# Side-chain variants of a minibinder against a MarR-type protein

The binder covers a mostly helical surface of an HTH marR-type domain-containing protein from Micrococcaceae, where aromatic and aliphatic side chains lie among numerous arginines.

Target sequence: MVSSNGTASADDAPELGELFHAAFRGLRRTWAEQLAPWELTPHQWRALMTLMRRRPELSGGAAEDCAPTAGDVRLKDLAERLRIAPRSATEVVDQLEAKGLVRREADPSDRRATLIVPTDAGRKMFTEVQAERRDKSKEYFGRLNAEDRDELARILAKLRD

Starting binder, 63 residues in three helices: GFSVDELLERMDRDEGSEESTYASIVALIHQLEAVRSGSGDPDEAFDAAEDEIERWLEERARQ

All structures are modeled, and the effects on binding are estimates that no experiment has tested. Each round is compared with the reference, the best design so far.

## 1. Position 28

Swapping leucine 28 to glycine is computed to be unfavorable. In binder helix 2, Leu28 rests against target Phe20, Ala23 and Phe24, whereas glycine only grazes Phe24. The swap probably leaves this hydrophobic patch unfilled and may also loosen the helix.

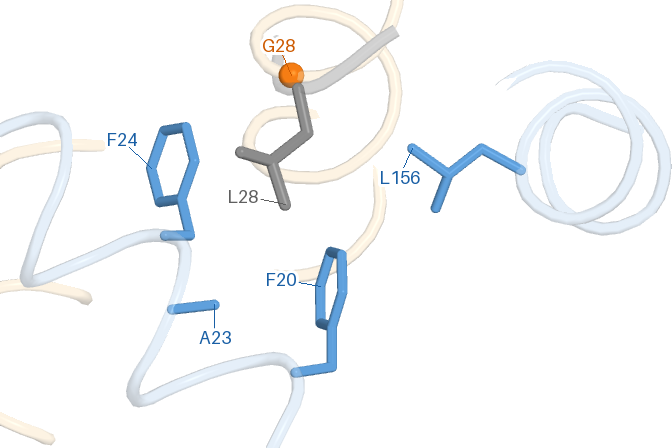
Leucine 28 (old, gray) to glycine (new, orange), with target Phe20, Ala23 and Phe24 in blue. The close-ups each come from a single predicted structure, whose polar contacts are dashed; a bond that most other predictions lack is treated as absent in the text.

## 2. Positions 25 and 36

Together, isoleucine 25 to arginine and arginine 36 to lysine are computed to be unfavorable. Binder Arg25 adds a hydrogen bond to the target Leu159 backbone but brings charge beside nonpolar Phe20. Binder Lys36 keeps the salt bridge to target Asp150 while losing Arg149 and Ala153. Either swap could be responsible.

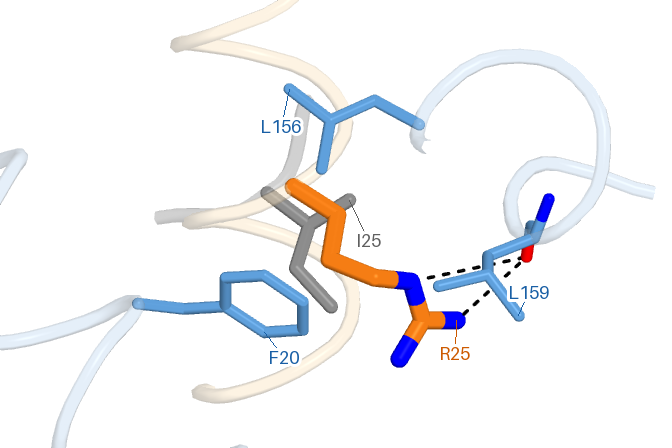
Isoleucine 25 to arginine, near target Phe20, Leu156 and Leu159.

## 3. Position 14

Aspartate 14 to glutamate is computed to be neutral and is not kept. The longer loop residue gives up a salt bridge to target Arg25, suggesting that this pairing contributes little.

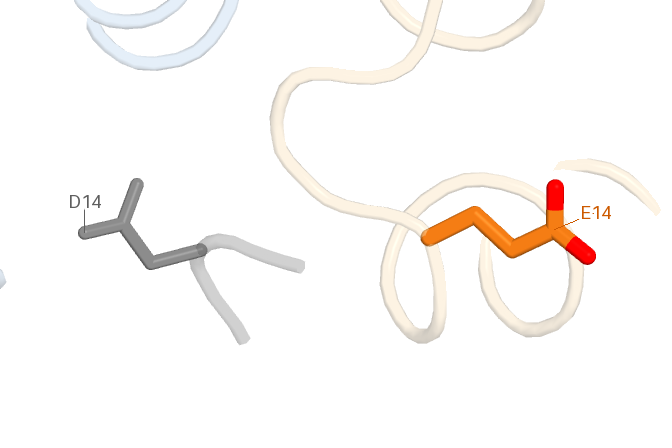
Aspartate 14 to glutamate, with the old binder overlaid on the new pose.

## 4. Positions 42 and 43

The computed effect of proline 42 to histidine with aspartate 43 to phenylalanine is unfavorable. In binder helix 3, His42 loses proline's contacts with target Trp31 and Arg133. Binder Phe43 still meets target Trp45 and Met49 but cannot reproduce aspartate's hydrogen bond to Trp45 or salt bridge to Arg133, a plausible part of the cost.

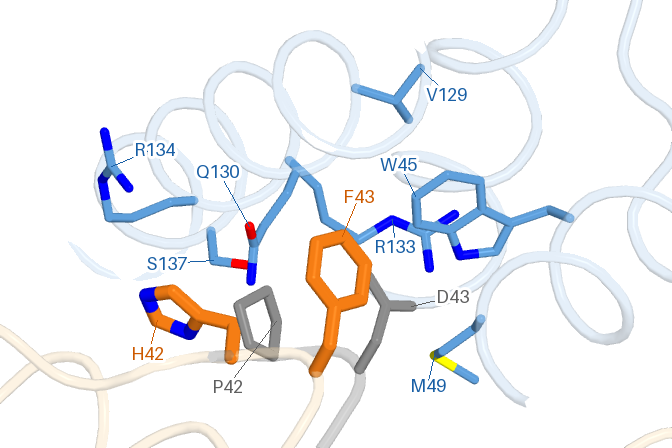
Proline 42 to histidine and aspartate 43 to phenylalanine, near target Trp45, Met49 and Arg133.

## 5. Positions 47 and 50

Aspartate 47 to glutamate with glutamate 50 to leucine is computed to be favorable, and both enter the reference. Binder residue 47 trades a salt bridge with target Arg53 for bridges to Arg46 and Arg83, previously the partners of binder Glu50, and touches target Met49. Binder Leu50 lies against target Arg83. Glutamate's extra reach may permit this rearrangement, although neither swap is tested alone.

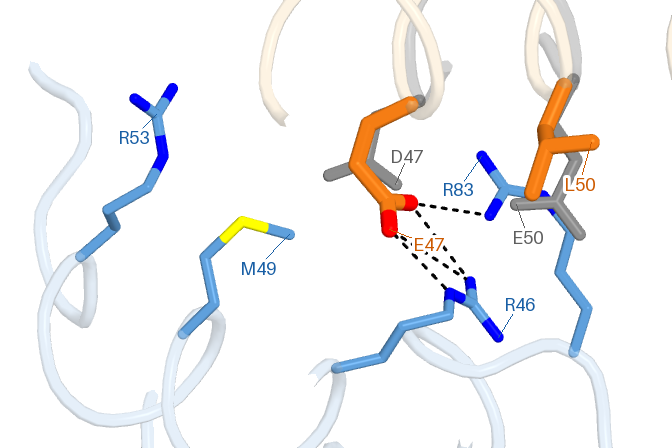
Aspartate 47 to glutamate and glutamate 50 to leucine, among target Arg46, Met49, Arg53 and Arg83.

## 6. Positions 50 and 51

Leucine 50 to alanine with aspartate 51 to glutamate is computed to make little difference, so the reference stands. Both binder positions disengage from target Arg83, giving up packing and a salt bridge respectively. A bridge from binder Asp5 to target Arg46 may compensate.

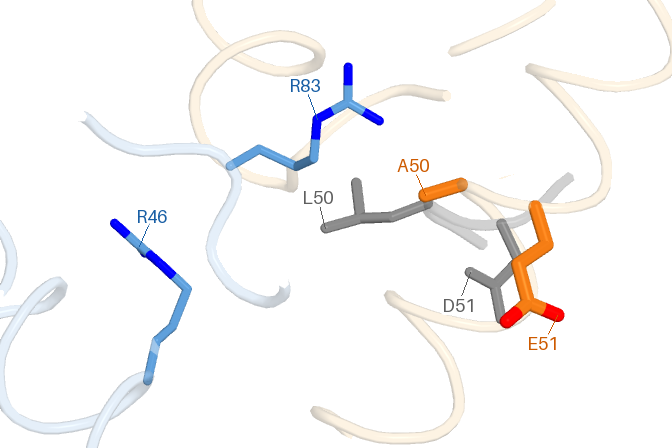
Leucine 50 to alanine and aspartate 51 to glutamate, with target Arg46 and Arg83.

## 7. Positions 15 and 50

Combining glutamate 15 to glutamine with leucine 50 to glutamine is computed to be unfavorable. Binder residue 15 remains at the fringe of target His21. Binder Gln50 loses leucine's contact with target Arg83, and neighboring binder Glu47 separates from target Arg46 and Met49, which may contribute to the decline.

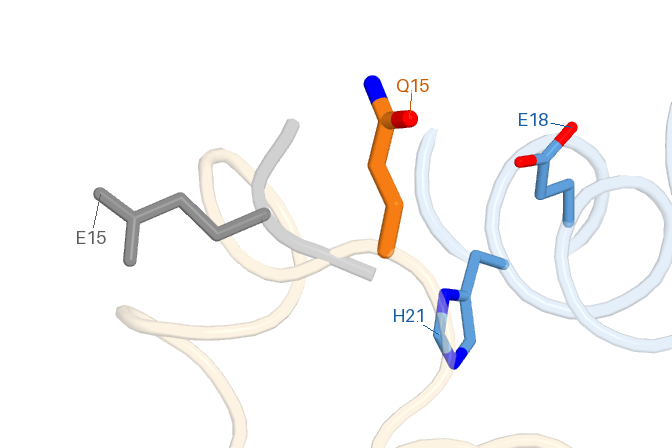
Glutamate 15 to glutamine, beside target Glu18 and His21.

## 8. Positions 41 and 47

Aspartate 41 to tyrosine with glutamate 47 to tyrosine is computed to be strongly unfavorable. In the reference, binder Asp41 pairs with target Arg134, and binder Glu47 with target Arg46 and Arg83. Bulky, neutral rings cannot form these salt bridges, but the variant has no reliable placement from which to read new contacts.

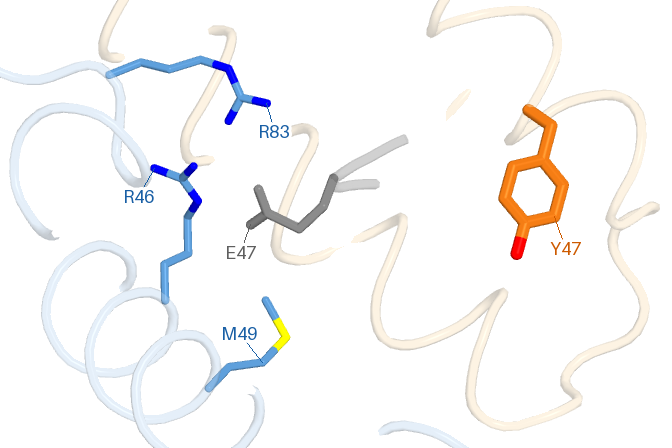
Glutamate 47 to tyrosine, overlaid on the reference pose near target Arg46, Met49 and Arg83.

## 9. Positions 11 and 54

For methionine 11 to tyrosine with glutamate 54 to lysine, the computed effect is strongly unfavorable. Binder Met11 normally sits against target His21 and Phe24, while binder Glu54 pairs with target Arg83. Crowding by tyrosine or repulsion of lysine is conceivable, though the modeled complex is too uncertain to show either.

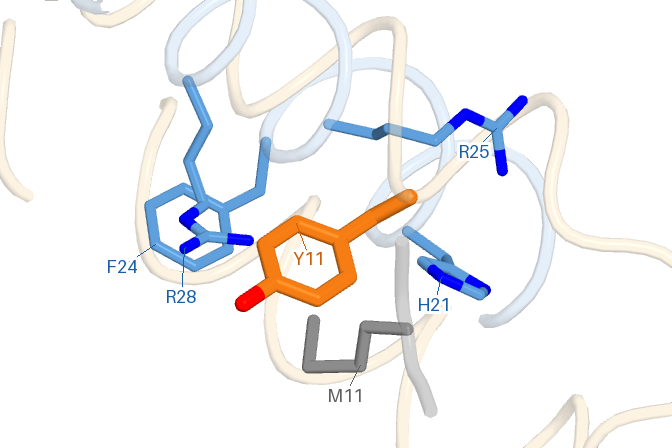
Methionine 11 to tyrosine, overlaid on the reference pose near target His21 and Phe24.

## 10. Position 15

Glutamate 15 to proline is computed to be favorable and is carried forward. Where glutamate only brushes target His21, proline settles against both Glu18 and His21. It may help by stiffening the binder loop and removing a negative charge near target Glu18. Elsewhere, binder Val4 gains a backbone hydrogen bond with target Arg83.

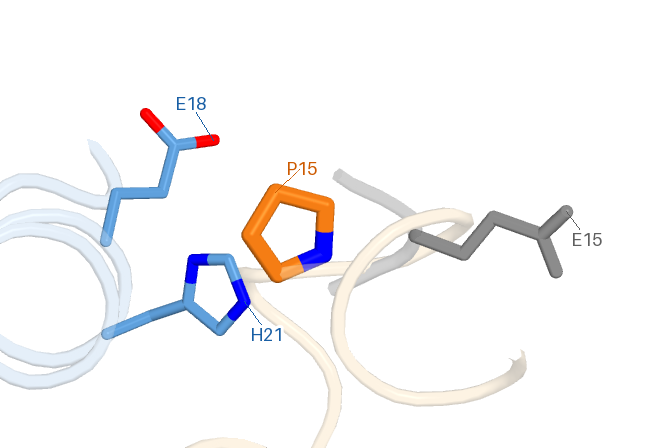
Glutamate 15 to proline beside target Glu18 and His21, with the old binder overlaid on the new pose.

## 11. Positions 27, 29 and 31

Alanine 27 to methionine, isoleucine 29 to alanine and glutamine 31 to isoleucine are jointly computed to be favorable, giving a new reference. Binder Met27 offers target Phe24 a larger side chain, while binder Ala29 keeps target Leu156 and Arg160 but loses Ala157. Binder Ile31 retains target Leu27 and Trp31 and gives up Phe141. A better nonpolar match is plausible, but no single swap can be credited.

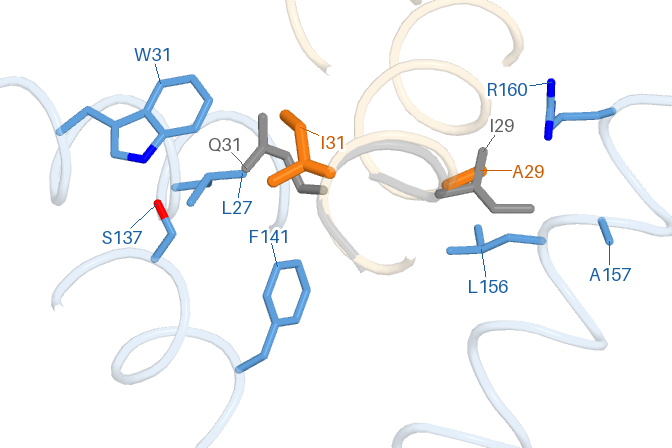
Glutamine 31 to isoleucine and isoleucine 29 to alanine, with target Leu27, Trp31, Leu156 and Arg160.

## 12. Positions 25, 31 and 39

The set of isoleucine 25 to alanine, isoleucine 31 to phenylalanine and serine 39 to asparagine is computed to be unfavorable. Binder Ala25 keeps target Leu159 but no longer reaches Phe20, Leu156 or Arg160. Binder Phe31 exchanges target Trp31 for Phe141, and binder Asn39 loses a marginal contact with target Arg134. Reduced packing at position 25 is a likely contributor.

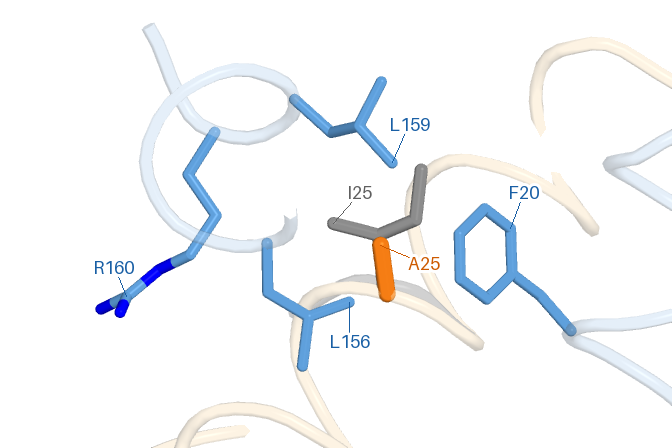
Isoleucine 25 to alanine, among target Phe20, Leu156, Leu159 and Arg160.

## 13. Positions 44, 50 and 51

Glutamate 44 to glutamine, leucine 50 to glutamine and aspartate 51 to glutamate are computed to be neutral overall and are not retained. Binder residue 44 still skims target Arg53, while binder residues 50 and 51 release target Arg83. Gln50 is tolerated here, so it may not by itself explain round 7.

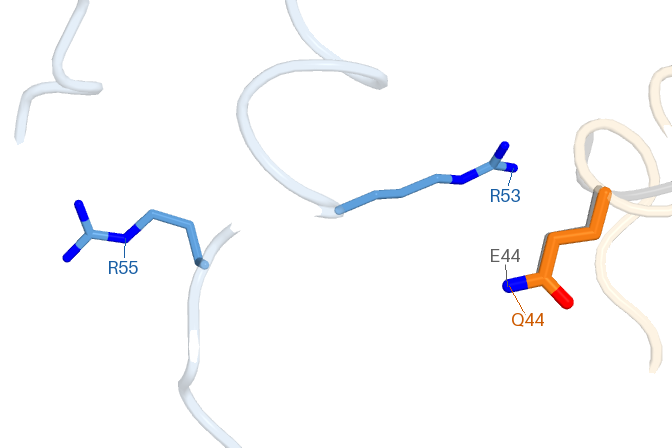
Glutamate 44 to glutamine, near target Arg53 and Arg55.

## 14. Positions 29, 42 and 51

With alanine 29 to glycine, proline 42 to valine and aspartate 51 to lysine, computed binding is essentially unchanged, and the reference stays. Binder Gly29 scarcely reaches target Leu156 and Arg160, and binder Val42 shifts from target Arg134 to Arg133 while keeping Ser137. Binder Lys51 forfeits the bridge to target Arg83, which again appears dispensable.

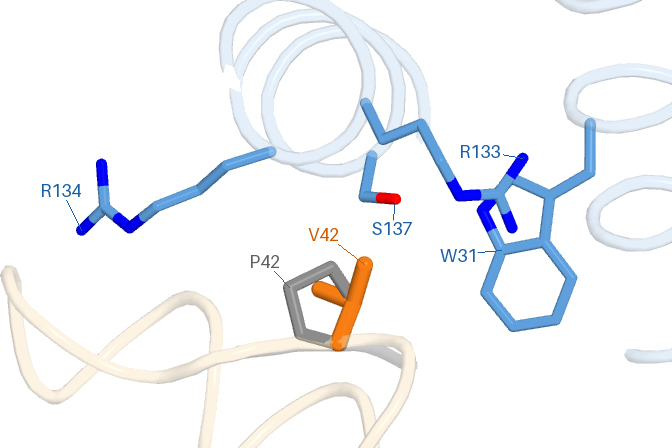
Proline 42 to valine, near target Arg133, Arg134 and Ser137.

## 15. Positions 5 and 28

Pairing aspartate 5 to tyrosine with leucine 28 to tyrosine is computed to be strongly unfavorable. Binder residue 5 moves its hydrogen bond from target His43 to Arg46, and binder Phe2 and Val4 lose target Arg83. Binder Tyr28 leaves target Phe20 and reaches Tyr140, Phe141 and Leu152, hydrogen bonding to Tyr140. The contacts do not readily explain so large a penalty, although the ring may fit poorly.

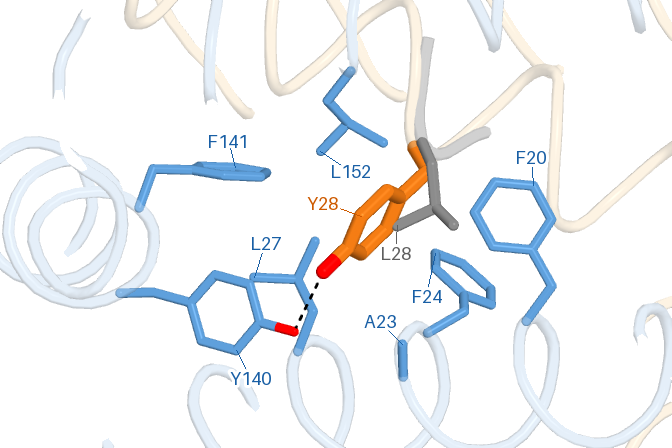
Leucine 28 to tyrosine, among target Phe20, Phe24, Tyr140 and Phe141.

## 16. Positions 21 and 31

Threonine 21 to isoleucine with isoleucine 31 to aspartate is computed to be unfavorable. Binder residue 21 touches target Gly17 either way. Binder Asp31 loses target Trp31 and places a carboxylate against Leu27 and Phe141, where shedding water is probably costly.

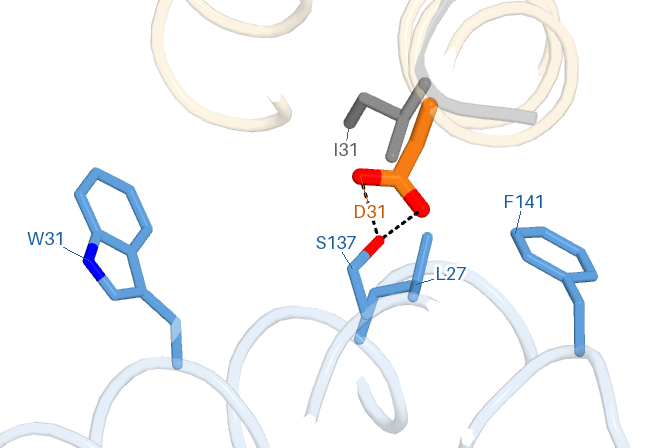
Isoleucine 31 to aspartate, near target Leu27, Trp31 and Phe141.

## Final design and target preferences

The round 11 design is the best overall, with predicted binding far more favorable than that of the starting binder. It carries Pro15, Met27, Ala29, Ile31, Glu47 and Leu50.

Final sequence: GFSVDELLERMDRDPGSEESTYASIVMLAHILEAVRSGSGDPDEAFEAALDEIERWLEERARQ

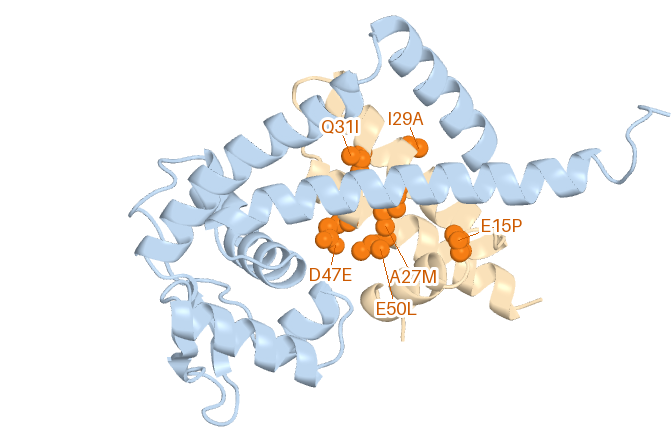
The final complex, with the target pale blue, the binder pale orange and the changed side chains as orange spheres.

The predictions favor a nonpolar face on binder helix 2, with Ile25, Met27, Leu28 and Ile31 covering target Phe20, Phe24, Leu27 and Trp31. Around this core, they favor proline at binder position 15 and acidic binder residues at 43 and 47, and possibly 41 and 54, facing the target's arginines. Binder positions 14, 29, 50 and 51 appear more tolerant.

The predictions argue against glycine at binder position 28. They also caution against tyrosine there, arginine or alanine at 25, aspartate at 31, and aromatic replacements for the interface acids, although that evidence comes from combined swaps.